Substitutions in an antibody Fv against a bacterial FeoA-like protein

The binder covers a patch of the ferrous iron transporter FeoA-like domain-containing protein where leucine-rich helical surface meets a beta strand, with aromatic and acidic side chains also on offer. All the structures and binding changes here come from computation, and none has been measured.

Target sequence: MNLLEAEEGKEYIVKEILTDDEELNAFLFSLGCYSGEPITVISHLKGGCVVSIKDGRYNMDTDLAKAISI

Starting Fv: VH: QVQLVQSGAEVKKPGASVKVSCKAFGYTYTKDFIHWVRQAPGQGLEWVGWIAYNQSMRNYAQKFQGRVTMTRDTSISTAYMELSRLRSDDTAVYYCARSLGPSFYLDIWGQGTMVTVSS VL: DIQMTQSPSSVSASVGDRVTIACRASESINNKLNWYQQRPGKAPQLLIYAASNLHSGVPSRFSGSGSGTDFTLTINSLQPEDFATYYCQQGDSPNVTFGGGTKLEIK

HC and LC mark the binder's heavy and light chains, numbered sequentially along each chain. At the start, the second HC loop pairs its backbone with target Asn59 and Asp61 and lays HC Met57 across a hydrophobic patch. Side chains from all three HC loops gather around target Phe27.

Step 1 changes HC lysine 31 to arginine and HC arginine 58 to histidine. Compared with the starting design, its predicted binding is worse. HC Lys31 forms a salt bridge with target Asp21 and rests against target Glu23, while HC Arg58 lies along target Asn59 and shares a backbone hydrogen bond with it. The variant cannot be placed reliably, so its contacts are unknown, and both substitutions are dropped.

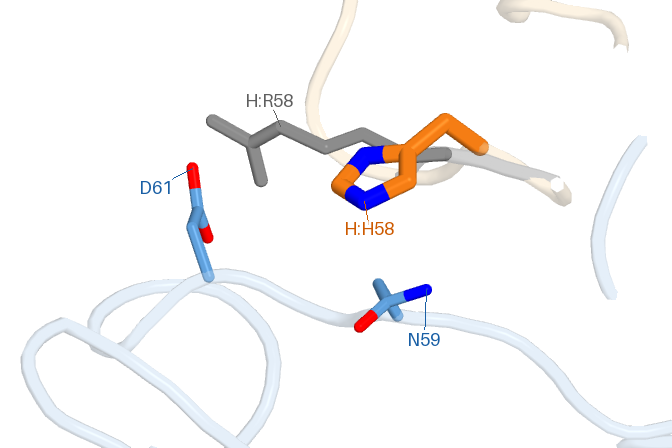
HC arginine 58 to histidine near target Asn59 and Asp61, with the old side chain gray, the new one orange and target residues blue. Throughout, dashed lines are the polar contacts of just the one model drawn; the text goes by what most predictions agree on, which may be fewer bonds.

Step 2 changes HC lysine 31 to methionine and HC glutamine 55 to arginine. This sequence is predicted to bind more loosely. Methionine has no charge to offer target Asp21, and arginine replaces a glutamine that only grazes target Asp61. With no dependable model of the complex, neither can be singled out, and the start stands.

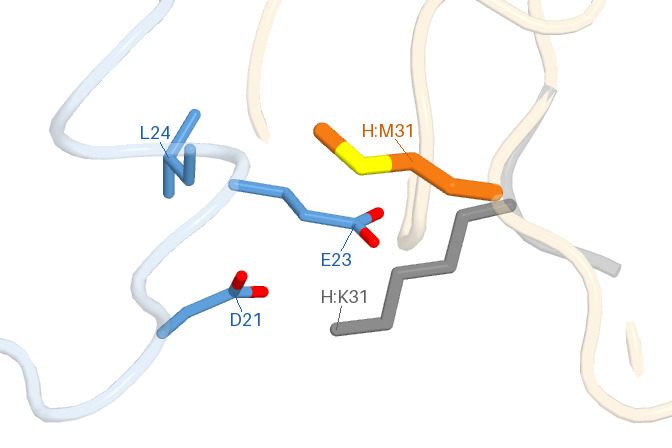
HC lysine 31 to methionine, overlaid on the earlier pose, with target Asp21, Glu23 and Leu24.

Step 3 changes HC serine 56 to alanine and HC arginine 58 to proline. The computed call: worse. The original residues make the backbone hydrogen bonds to target Asp61 and Asn59, respectively. Proline lacks an amide hydrogen and restricts the backbone, so it may disrupt this pairing, though the new pose is too uncertain to show that. Neither is kept.

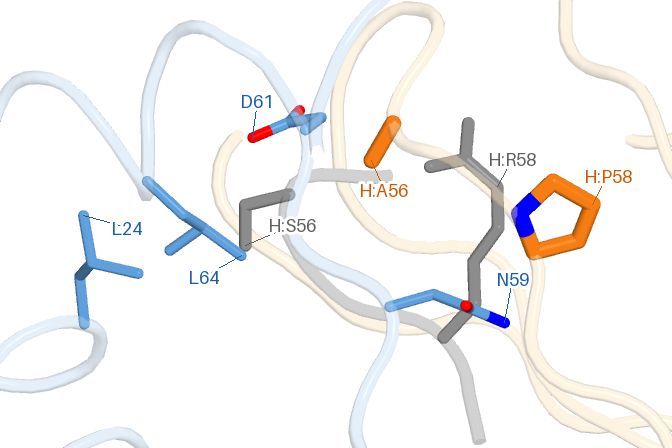
HC serine 56 to alanine and arginine 58 to proline, with target Leu24, Asn59, Asp61 and Leu64.

Step 4 evaluates HC phenylalanine 104 to histidine. This binder is expected to bind more weakly than the best design so far. HC Phe104 sits against target Phe27, and a more polar ring probably suits that hydrophobic neighbor less well. No trustworthy pose is available to check this, and phenylalanine stays.

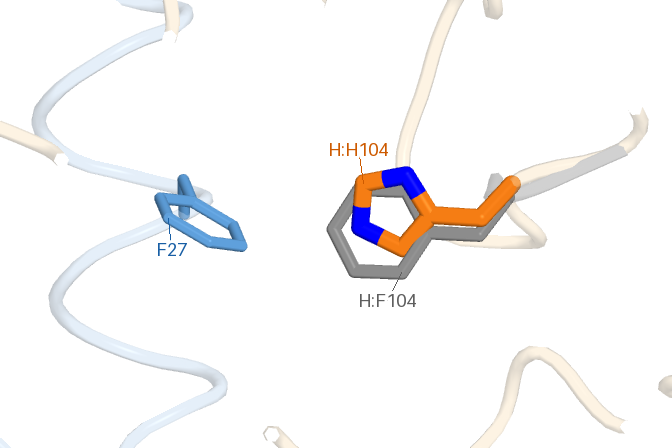
HC phenylalanine 104 to histidine, overlaid on the earlier pose, with target Phe27.

Step 5 changes HC tryptophan 50 to leucine and LC proline 94 to valine. Against the best design so far, its modelled binding is judged worse. HC Trp50 spans target Phe27 and Tyr58, and LC Pro94 meets target Leu31 and Tyr58. Both replacements are hydrophobic, which suggests that shape matters at one or both sites, but the variant's placement is unresolved. The pair is discarded.

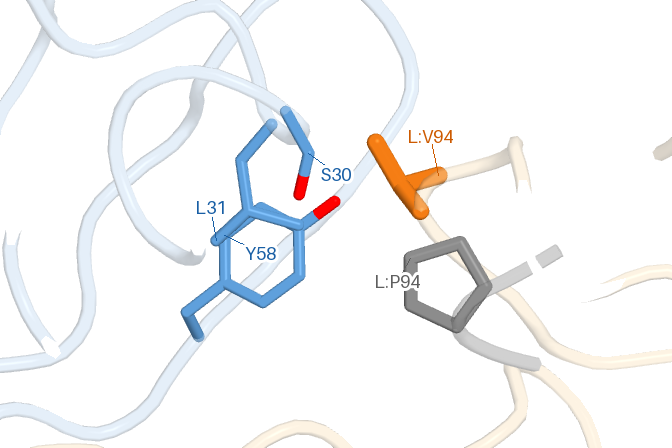
LC proline 94 to valine, with target Ser30, Leu31 and Tyr58.

Step 6 changes HC phenylalanine 104 to methionine. The sequence is predicted to bind about as tightly as before. Methionine only brushes target Phe27, where phenylalanine makes fuller contact, so an aromatic ring seems dispensable here. The start remains the best design so far.

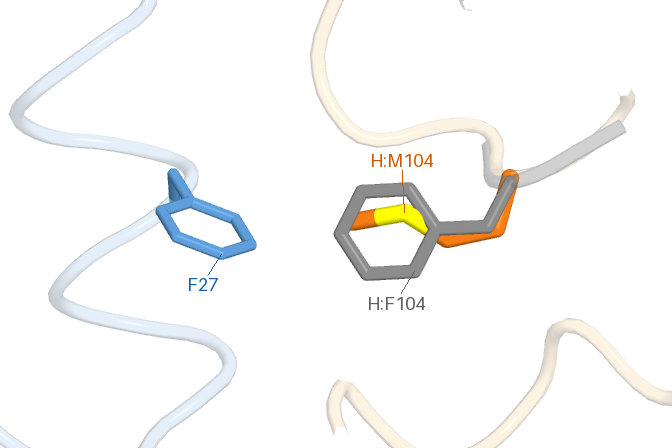
HC phenylalanine 104 to methionine beside target Phe27.

Step 7 changes HC arginine 58 to threonine and HC proline 102 to serine. The computed call: far better. HC Thr58 keeps the backbone bond to target Asn59 and trades arginine's packing for a further hydrogen bond to that residue. Threonine favors extended backbones and carries a hydroxyl, a plausible match for a strand presenting an amide side chain. HC Ser102 contacts target Phe27 as proline does, and may let the loop relax. Their separate shares are unknown, and both carry forward.

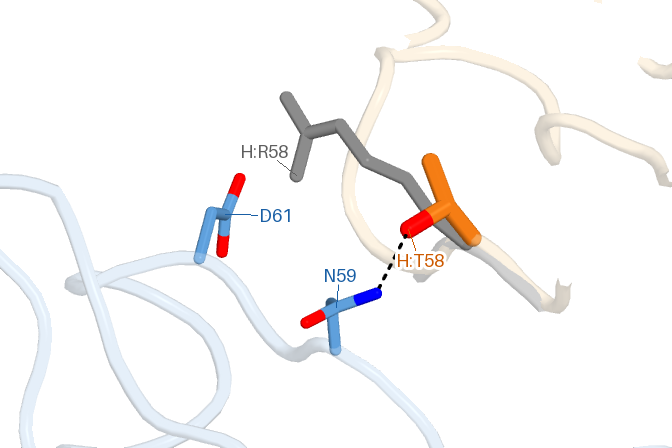
HC arginine 58 to threonine, with target Asn59 and Asp61.

Step 8 evaluates LC asparagine 95 to serine. This binder is expected to bind more strongly than the best design so far, and serine is kept. Neither residue touches the target consistently, so contacts do not explain the gain. An indirect effect on neighboring LC Pro94 is one possibility.

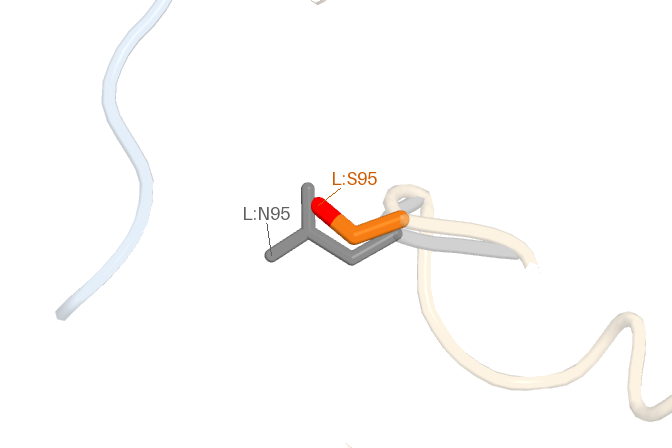
LC asparagine 95 to serine, with no target residue near enough to draw.

Step 9 changes HC glutamine 55 to asparagine and HC threonine 58 to tyrosine. Set against the best design so far, its predicted binding is far worse. HC position 55 skims target Asp61 either way. HC Tyr58 touches and hydrogen bonds to target Asn59, but the backbone pairing there disappears, as does the contact between HC Trp50 and target Tyr58. The bulky ring may push the loop out of position, although it is not tested alone. Both are dropped.

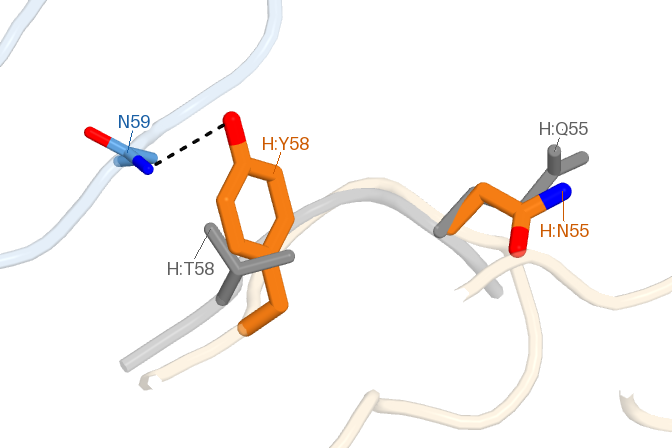
HC threonine 58 to tyrosine and glutamine 55 to asparagine, with target Asn59.

Step 10 changes HC asparagine 59 to aspartate and HC phenylalanine 104 to valine. This sequence is predicted to bind far more loosely. The original side chains lean on target Tyr58 and Phe27, respectively. Aspartate brings negative charge toward an already acidic target, and valine may lack the reach of phenylalanine or methionine. Both ideas are conjecture without a reliable pose, and neither substitution survives.

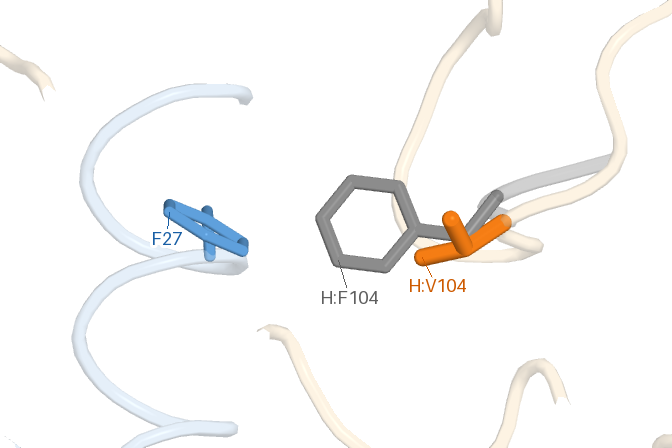
HC phenylalanine 104 to valine, overlaid on the earlier pose, with target Phe27.

Step 11 changes HC glutamine 55 to glycine and LC valine 96 to leucine. The computed call: better, and both carry forward. HC position 55 stays in marginal contact with target Asp61, and LC position 96 has no persistent target contact before or after. The contacts leave the gain unexplained, though glycine might ease a turn, or leucine might fit better within the Fv.

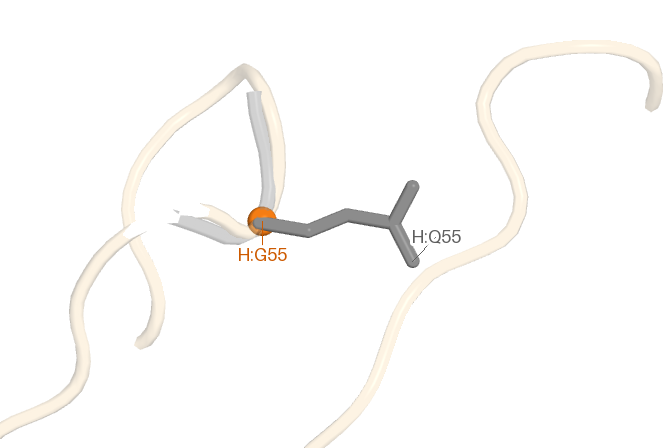
HC glutamine 55 to glycine, with no target residue near enough to draw.

Step 12 evaluates HC phenylalanine 104 to methionine in the current background. This binder is expected to bind about as strongly as the best design so far. Methionine now rests against target Phe27 as phenylalanine does, supporting the idea that either large nonpolar side chain serves. Phenylalanine is retained.

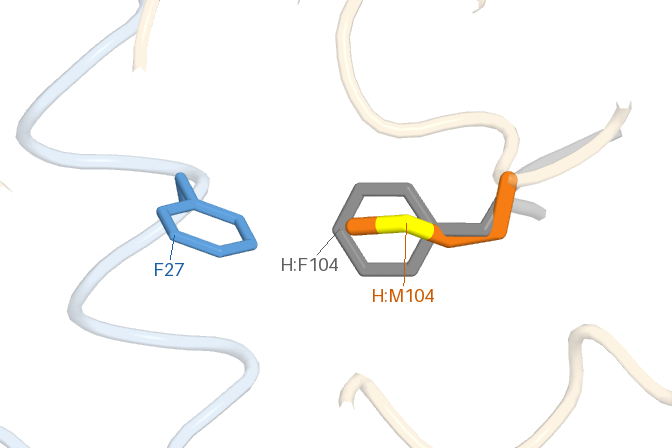
HC phenylalanine 104 to methionine, with target Phe27.

Step 13 changes HC serine 56 to valine and HC methionine 57 to phenylalanine. Beside the best design so far, its modelled binding is judged far worse. HC Val56 keeps the backbone bond to target Asp61, but its packing shifts from target Leu64 to that aspartate. HC Phe57 keeps methionine's contacts with target Phe27, Leu28, Tyr58, Met60 and Leu64, and adds Leu31. Meanwhile, HC Tyr53 gains contact with target Phe27 and loses its hydrogen bonds to target Asp21 and the Leu24 backbone. The added bulk seems to buy hydrophobic contact at the cost of the loop's fit, and the pair is dropped.

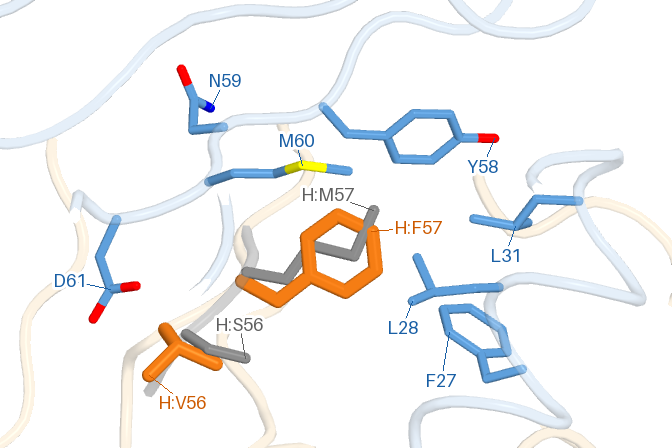
HC methionine 57 to phenylalanine and serine 56 to valine, with target Phe27, Leu28, Leu31 and Tyr58 through Asp61.

Step 14 changes HC phenylalanine 33 to valine and HC tyrosine 53 to histidine. This sequence is predicted to bind more tightly. HC Val33 still reaches target Phe27. HC His53 keeps the hydrogen bond to target Asp21, gives up the one to the target Leu24 backbone, and nestles against target Glu23 and Leu24. Elsewhere, HC Ser102 gains a hydrogen bond to target Ser30, while HC Lys31 loses its salt bridge, which therefore appears nonessential. Smaller side chains may let the loops settle differently, but neither can be credited alone. Both are kept.

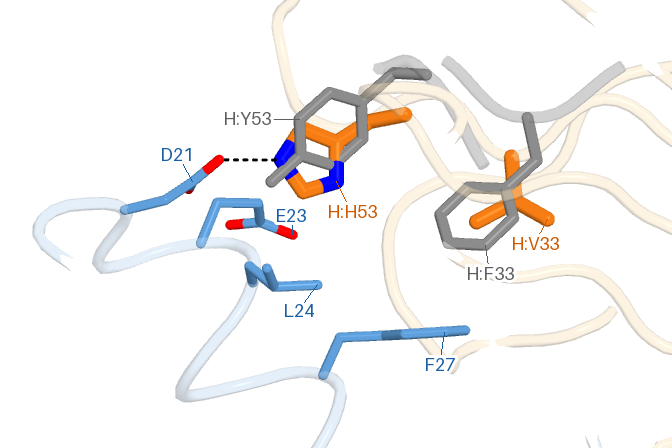
HC tyrosine 53 to histidine and phenylalanine 33 to valine, with target Asp21, Glu23, Leu24 and Phe27.

Step 15 changes HC serine 56 to glycine and HC serine 102 to valine. The computed call: far worse. HC Gly56 preserves the backbone bond to target Asp61 but loses contact with target Leu64. HC Val102 touches target Phe27 and Ser30, yet has no hydroxyl to hydrogen bond with the latter. Either loss could matter, and both serines stay.

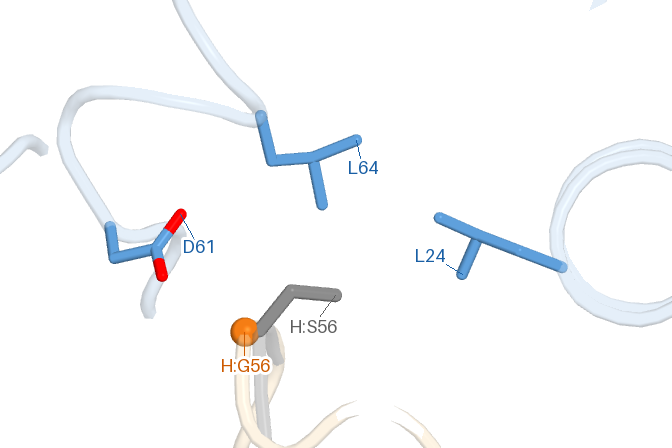
HC serine 56 to glycine, with target Leu24, Asp61 and Leu64.

The overall best is the design from step 14, with a confidently modelled interface and far better predicted binding than the start. It carries HC Val33, His53, Gly55, Thr58 and Ser102, plus LC Ser95 and Leu96.

Final Fv: VH: QVQLVQSGAEVKKPGASVKVSCKAFGYTYTKDVIHWVRQAPGQGLEWVGWIAHNGSMTNYAQKFQGRVTMTRDTSISTAYMELSRLRSDDTAVYYCARSLGSSFYLDIWGQGTMVTVSS VL: DIQMTQSPSSVSASVGDRVTIACRASESINNKLNWYQQRPGKAPQLLIYAASNLHSGVPSRFSGSGSGTDFTLTINSLQPEDFATYYCQQGDSPSLTFGGGTKLEIK

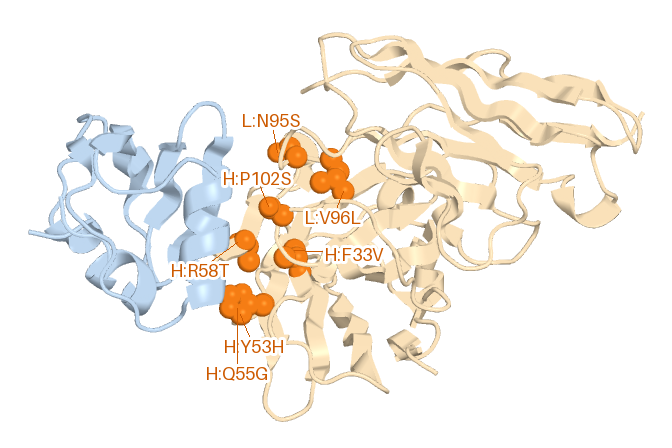
The whole final complex, with the target pale blue, the binder pale orange and side chains that differ from the start as orange spheres.

The predictions favor a binder that pairs its backbone with target Asn59 and Asp61 while covering the hydrophobic surface around target Phe27 and Tyr58. Along the strand, they prefer small hydroxyl residues, HC Ser56 and Thr58, flanking a flexible hydrophobic HC Met57. The rest of the cover comes from HC Trp50, HC Val33, LC Pro94 and either phenylalanine or methionine at HC 104. Compact polar residues, HC His53 and Ser102, supply hydrogen bonds to target Asp21 and Ser30, and serine at LC 95 helps without steady contact.

The predictions disfavor histidine at HC 104. Less certainly, because the evidence comes from paired substitutions, they argue against proline or aromatic rings at HC 58, extra bulk at HC 56 and 57, negative charge at HC 59, much smaller side chains at HC 50 or 104, and removing the hydroxyls at HC 56 and 102.